# A nanobody against Thiobacillus superoxide dismutase

The site on this target, a superoxide dismutase from Thiobacillus, posed a problem of mixed chemistry. Its helices and adjoining loops placed aspartate, glutamate and arginine side chains among nonpolar residues and glycines. Covering such a surface can release water from hydrophobic patches, but it also risks burying charges without partners. All structures and binding effects described here were computed, and none was measured.

Target sequence: MNALKMAWTAPPTRQTMETGMSAGECGICTSTIEAMRFPYELPPLPYGPDALRPLISGNTIRFHHREHHQRYIDGLNRGIDDTEFGAMPLRAVIRATAGKPETAVIFNNAAQAWNHAFYWDSLTPQGGGLPPPALRKMIDASFGSVDACLRQLAHAAIAQFGTGWVWLARDDKKIRVVRTCGADNPLTRELTPLLAIDLWEHAYYLDYQNRLEDHVSGVIGRLVNWDFAAKNLV

Starting nanobody: EVQLVESGGGLVQPGGSLRLSCAASDYTFSSLIMGWYRQAPGKGREFVAAILSSGIALYADSVKGRFTISRDNSKNTVYLQMNSLRAEDTAVYYCAASRFLIFLYDYWGQGTQVTVSS

Predicted structure:
């Protein structure tokens, strides 16, 4: 058996969660972290590591996924091994550990493991453009236009001081731009995340150094996965 | 306020080449995202190419491999080298600039005509 066949395993499909589709479509498996329990594995990327070029280099994707995301997965497993958290859904672990000094290490690793899985799904090759009609209607109602939403998202991202994330998130019938520091995310605030953009330097520094604006602009303009965002609506 | 002035348009035969230039009047040019759009008669404005402040370039599928966008920050100028021109490339070509986002351009030039005909 050649190394390619032995190294390739069919990832689990998202048959029960975001698409409503049955198994059979290969390569769509990243949101399956929602169904995982201890011990967690690094979810595979939903696209090849070079698929987001030229805006995010293959080198950035490989390091970001195999090193940074993997490290959070490993830290999560170490933190929840032989605890009640091992049997809980990852979102429940995040909510149960948030804001508590005694579980801060568990929270940071659990949230970042989740955030990065969500981030990979928030991006797609040939993304950007206009949201689907139902999501666009909510964006128009919340921001006045898609353009206004994108400008607010970009401004919030660029204004971030330190590490963190910028999100589109649903708050009841409205959509908001939300910034979070460090590992935090909208789940800790009873918000429904729609899209995430990673603002940690490991997300962009190999490509853009201190030019965060190029990272943000490229992601919003060409990479955002509006279909994923629309499926995240309740 | 950014002022953008295009030049280099004209009449060319199919298979020919042209180089468009866009001079900008903004001392912050090096931080701008620059782009080229085109508009054929009776059609909407169509994306052609964009270049980030880092020099990373993006192209419409219809021009990929034939057109090259570049910038010279010392001259506050963006270029569009157009090779292997086709009749369907006939349009008014517009230079555009943005401070933040590809496809949300705040500043536009007046346009330069490119005509490809035998």

In the starting model, the binder's CDR2 loop lay against target P54, L55, Y208 and D214, while CDR3 reached the helices carrying target R151 and S217. Each variant was built on the running best and compared with it.

## The polar contacts at target D214 and R151

S54V/L101F/D106I altered both loops. Binder S54 had packed against target Y208 and hydrogen-bonded to D214. Binder L101 had sat among target L150, R151, A154, S217 and I220, and binder D106 had formed a salt bridge with R151. The variant was predicted to be strongly deleterious, and no reliable pose emerged. Lost polar partners or crowding by the new ring could have been responsible.

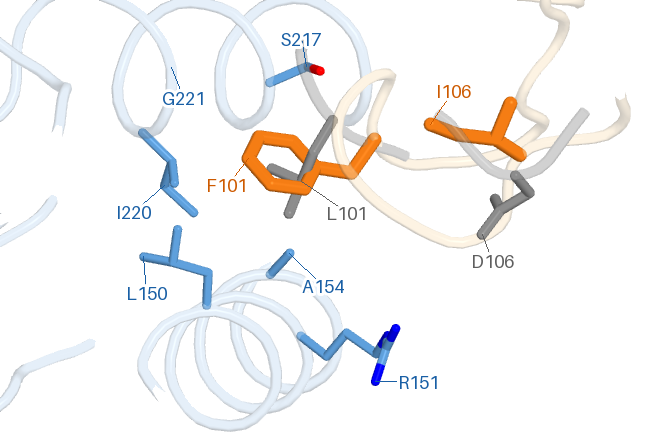
L101F and D106I are shown near target L150, R151, A154 and S217, with old side chains gray, new ones orange and target residues blue. Dashes in these pictures mark polar contacts in a single prediction; the text goes by what most predictions agree on, which may be fewer bonds.

S54Y/L104R/D106L replaced the same serine and aspartate, along with binder L104, which had rested on target D147 and R151. By the model, it was far less likely to bind. Its placement was uncertain, but removing an acid and adding an arginine near target R151 plausibly turned attraction into repulsion.

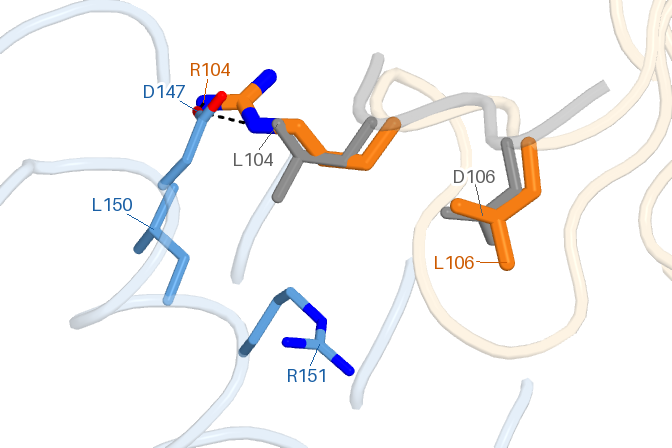
L104R and D106L are shown with target D147, L150 and R151.

In L52R/F100Q/D106Y, the salt-bridging aspartate changed together with two nonpolar binder residues. L52 had touched target Y208 and D214, while F100 had met target I158 and made a backbone hydrogen bond to S217. The combination was computed to be highly unfavorable. With no dependable pose, the loss of both packing and charge pairing remained only a likely explanation.

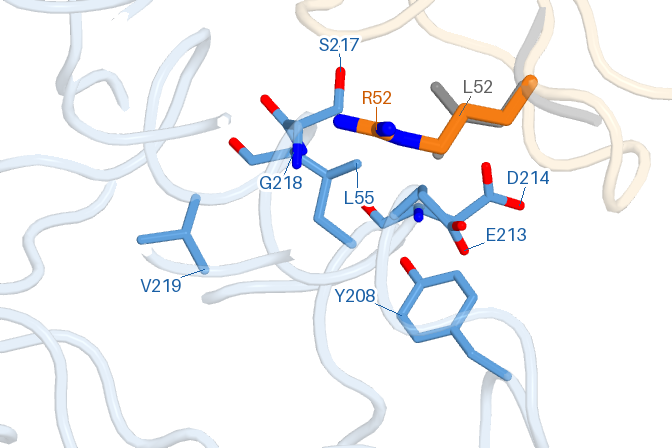
L52R is overlaid on the earlier design's pose, near target L55, Y208 and D214.

L52R/S54K/I102L changed two binder neighbors of target Y208 and D214, plus binder I102, which had a backbone hydrogen bond to target S217. The modelled interface deteriorated sharply, leaving no convincing arrangement. Positive charges might have seemed suited to D214, but these long side chains probably could not reproduce the close fit of leucine and serine.

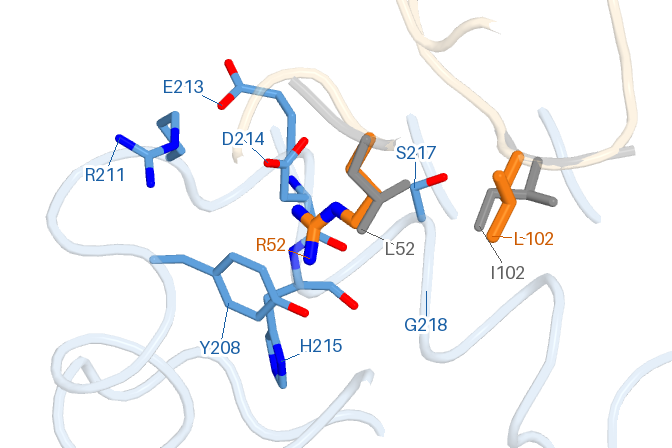
L52R and I102L are placed on the earlier design's pose beside target Y208, D214 and S217.

## CDR3 on the helices and CDR2 beside target L55

S53G/I102F removed a binder serine that had hydrogen-bonded to target D214 and enlarged the residue whose backbone had bonded to target S217. It was predicted to be beneficial and became the running best.

The pose shifted. Binder F102 packed against target L150, R151 and I220, whereas G53 only grazed target R211 and D214. Binder R99 gained a salt bridge to target E213, and F100 reached target A154. Binder L101 gained a backbone bond to target S217 but left R151 and A154, and F103 left target G221. Burial of the new ring may have driven the gain, although its effect could not be separated from that of the glycine.

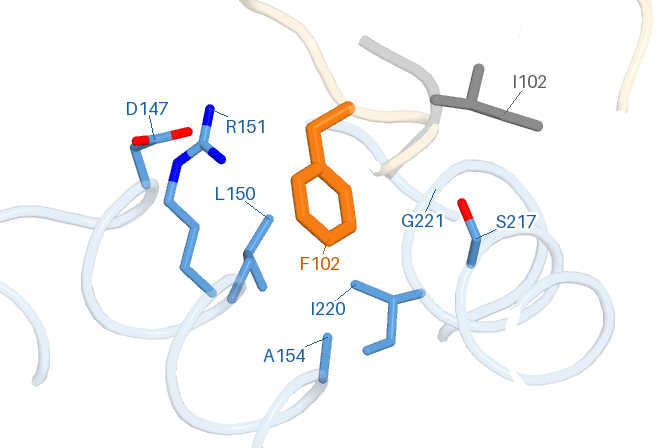
I102F is shown among target L150, R151, S217 and I220.

L52F/G53S/L58V was confined to CDR2, where L52 had contacted target D214, G53 had brushed target R211 and D214, and L58 had covered target P54 and L55. The model rated this variant less likely to bind.

In another shifted pose, binder F52 touched target L55, D214 and G218, S53 bonded to D214, and V58 reached only L55. Binder L101 gained packing on target L150 and R151, but binder I56 lost target P54 and the R99 salt bridge disappeared. Thinner coverage of the target loop was a possible cause.

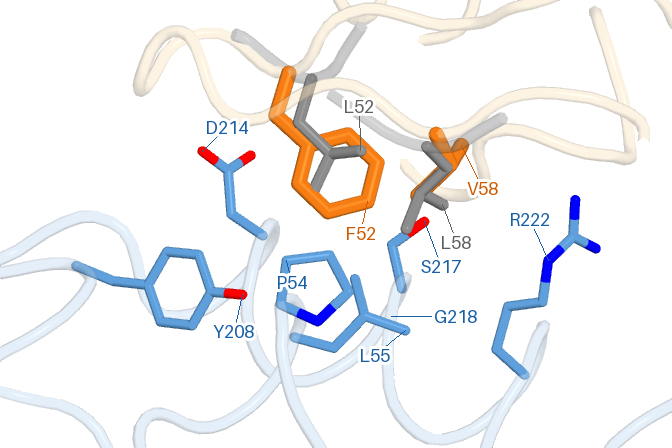
L52F and L58V appear with target P54, L55, D214 and G218.

L58Q/R99H/F103R replaced the binder's leucine on target P54 and L55, its arginine paired with target E213, and a phenylalanine then lying against target G129 and L130. The computed effect was very unfavorable, and the binder found no well-defined position. Making two hydrophobic contacts polar may have cost more than the salt bridge did, but the variant could not establish that.

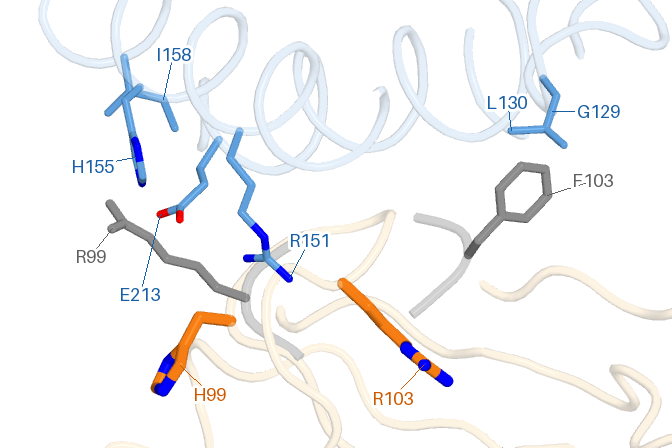
F103R and R99H are laid onto the earlier design's pose with target G129, L130 and E213.

S54P/L101A changed binder S54, still on target Y208 and D214, and binder L101, which had packed against target S217 and R222 with a backbone bond to S217. This pair was predicted to be severely deleterious, and its contacts could not be assigned. Proline lacks both a hydroxyl and a backbone NH, so it probably disrupted the bonding to D214, while alanine offered little surface to bury.

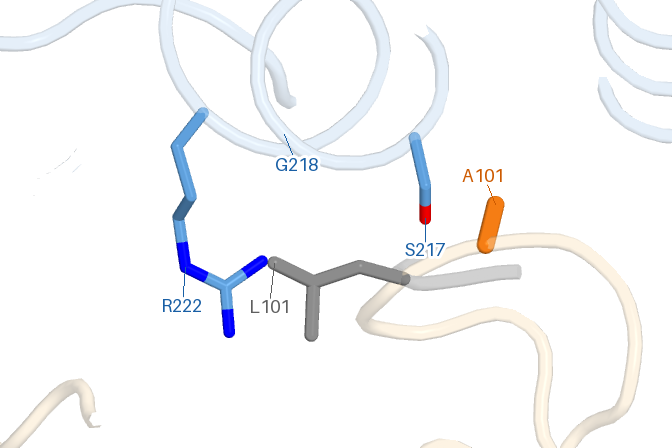
L101A is superimposed on the earlier design's pose near target S217, G218 and R222.

F100Y/L101A/D106L combined the same truncation with replacements of binder F100, which had touched target A154, H155, I158 and E213, and D106, the partner of target R151. Binding became much less likely in the model, with no trustworthy pose. Reduced packing, a broken ion pair and a poorly accommodated hydroxyl were all candidate causes.

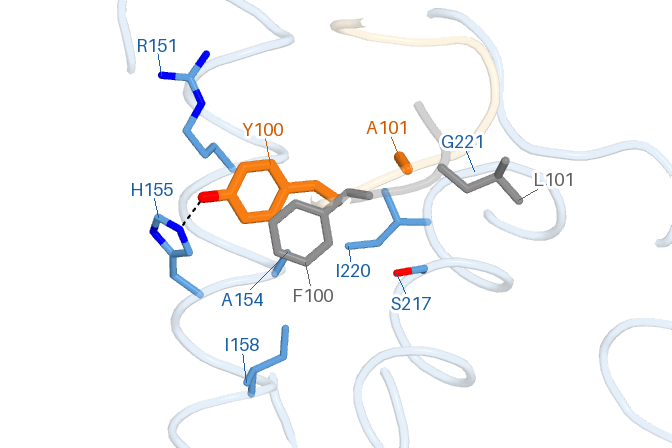
F100Y and L101A are drawn with target A154, H155, I158 and S217.

Before I56L/L101T/F102V, binder I56 had rested on target P54 and Y208, L101 on target S217 and R222, and F102 on target L150, R151 and I220. The modelled interface deteriorated greatly and no longer had a clear geometry. Shrinking adjacent CDR3 side chains likely left too little nonpolar surface against the helices.

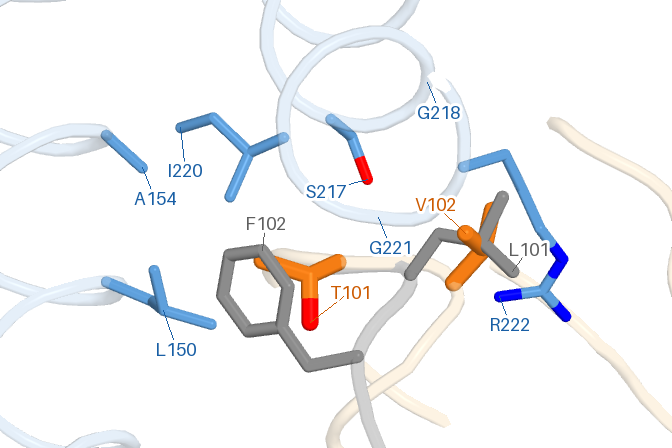
F102V and L101T are overlaid on the earlier design's pose beside target L150, S217, I220 and R222.

L52F/G53S/F100L revisited the two CDR2 positions beside target D214 and replaced the binder ring on target A154, H155, I158 and E213. It was computed to be favorable, and all three replacements entered the running best.

Binder F52 spanned target L55, D214 and G218, S53 regained its hydrogen bond to D214, and L100 settled on target R151, A154 and H155. Binder L101 returned to target L150, R151 and A154 while giving up its backbone bond. The R99 salt bridge and the contact of I56 with target P54 were also lost. Since L52F/G53S had fared differently alongside L58V, the comparison suggested that keeping L58, introducing L100, or both had mattered.

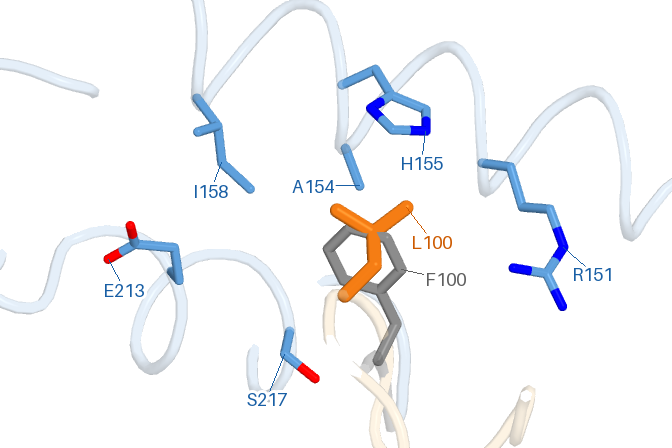
F100L is shown against target R151, A154, H155 and I158.

## The CDR1 edge and the patches around target R151 and G221

I33V/L104I/D106K changed binder I33, which had skimmed target D214 and S217, L104 on target D147 and R151, and the aspartate paired with R151. The prediction was deleterious. Binder V33 grazed only D214, I104 contacted target D147 and L150, and K106 found no lasting partner. Binder L100 also exchanged target R151 for I158, so withdrawal from that arginine seemed the likeliest cost.

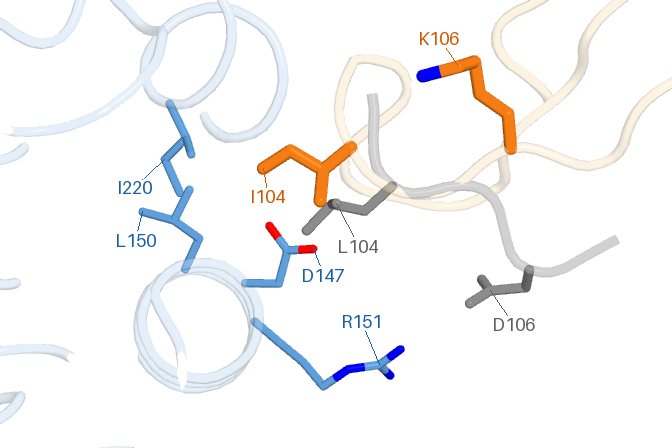
L104I and D106K appear beside target D147, L150 and R151.

F52Y/F102W/F103Y exchanged three binder aromatics. In the running best, F52 lay on target L55, D214 and G218. F102 now covered target S217, G221 and R222 with a backbone bond to S217, and F103 occupied target L150, I220 and G221. The model judged the variant far less likely to bind and could not place it reliably. Rings lying close against helical glycines may have had little room for extra bulk or polar groups.

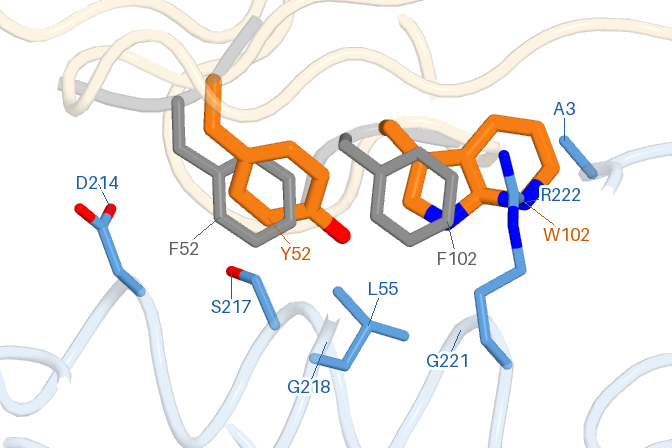
F52Y and F102W are shown with target L55, D214, G218, G221 and R222.

L58K/F103S replaced the binder residues covering target P54 and L55 and target L150, I220 and G221, respectively. It was computed to be strongly unfavorable, without a credible pose. As with L58Q/R99H/F103R, polar side chains at these two positions probably failed to replace the hydrophobic packing.

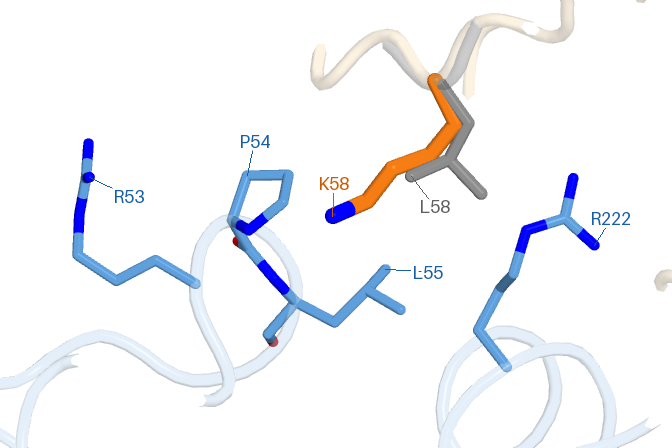
L58K is set on the earlier design's pose near target R53, P54, L55 and R222.

S31R/I33A/A57T involved peripheral binder residues. S31 had no persistent contact, I33 had lightly touched target D214 and S217, and A57 had just reached target P54. The modelled interface improved, making this the running best. Neither R31 nor A33 contacted the target steadily, and T57 still only brushed it, although binder I56 regained target P54. These contacts did little to explain the gain.

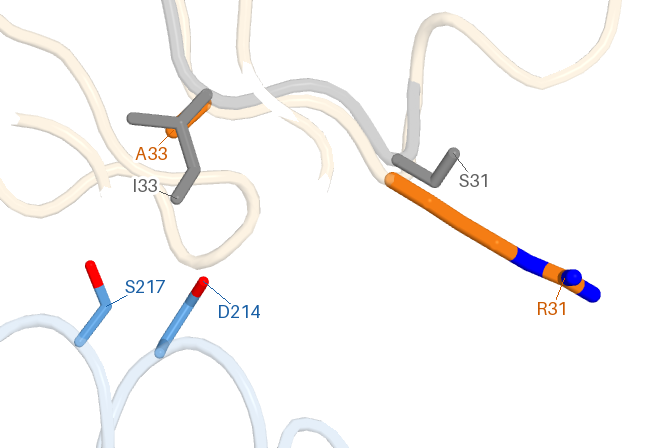
S31R and I33A are drawn with target D214 and S217.

A33I/F102L restored isoleucine at a binder position without steady contacts and replaced the ring on target S217, G221 and R222. The pair was predicted to be deleterious and was not kept. Binder I33 grazed S217, while L102 retained the backbone bond to S217 but packed only on G221. Binder F52 and L100 gained contacts with S217, and F103 moved from target L150 and I220 to R222. The ring at 102 may have helped hold its neighbor in place, though A33I could also have contributed.

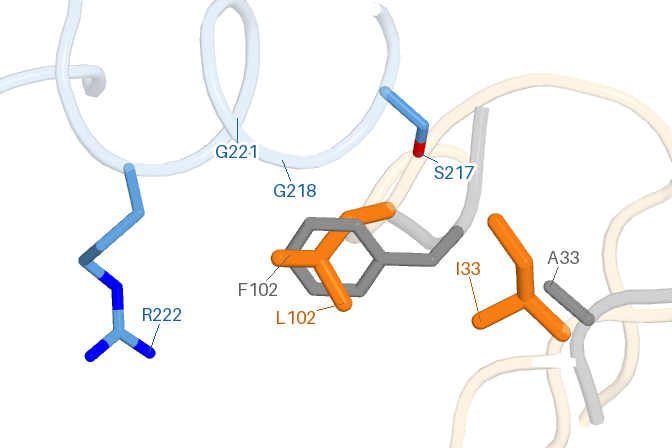
F102L and A33I are shown near target S217, G221 and R222.

## The whole interface

The best design overall carried S31R/I33A/L52F/A57T/F100L/I102F, with binder position 53 back at its original serine. Its interface was modelled with confidence, and it was predicted to be far more likely to bind than the starting nanobody.

Final sequence: EVQLVESGGGLVQPGGSLRLSCAASDYTFSRLAMGWYRQAPGKGREFVAAIFSSGITLYADSVKGRFTISRDNSKNTVYLQMNSLRAEDTAVYYCAASRLLFFLYDYWGQGTQVTVSS

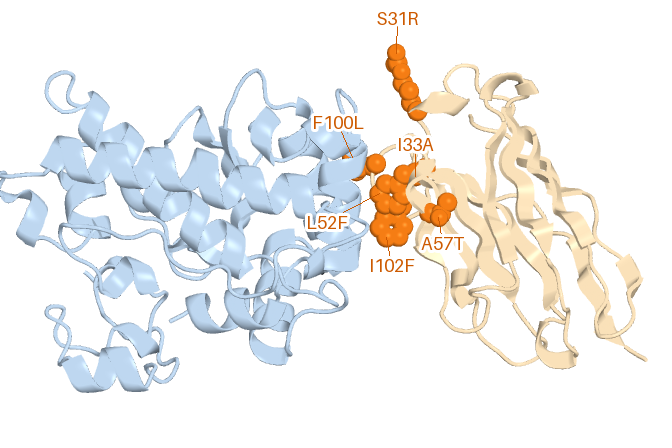
The final complex is shown with the target pale blue, the binder pale orange and the side chains that differ from the start as orange spheres.

The predictions favored hydrophobic packing flanked by two polar anchors, although no replacement was tested alone. One anchor was the binder serines S53 and S54, hydrogen-bonded to target D214, with position 53 also tolerating glycine. The other was binder D106, paired with target R151. Every variant that replaced S54 or D106 was computed to be unfavorable, whereas the salt bridge to target E213 appeared dispensable.

In CDR3, the model favored leucines at 100, 101 and 104 around target R151, and phenylalanines at 102 and 103 over the helix bearing target G221. In CDR2, it favored nonpolar F52, I56 and L58 across target P54, L55, Y208 and G218. The predictions argued against combinations that put long cations beside target D214, removed the acid facing target R151, shrank binder positions 101 or 102, made 58 or 103 polar, or exchanged the contacting phenylalanines for tyrosine or tryptophan.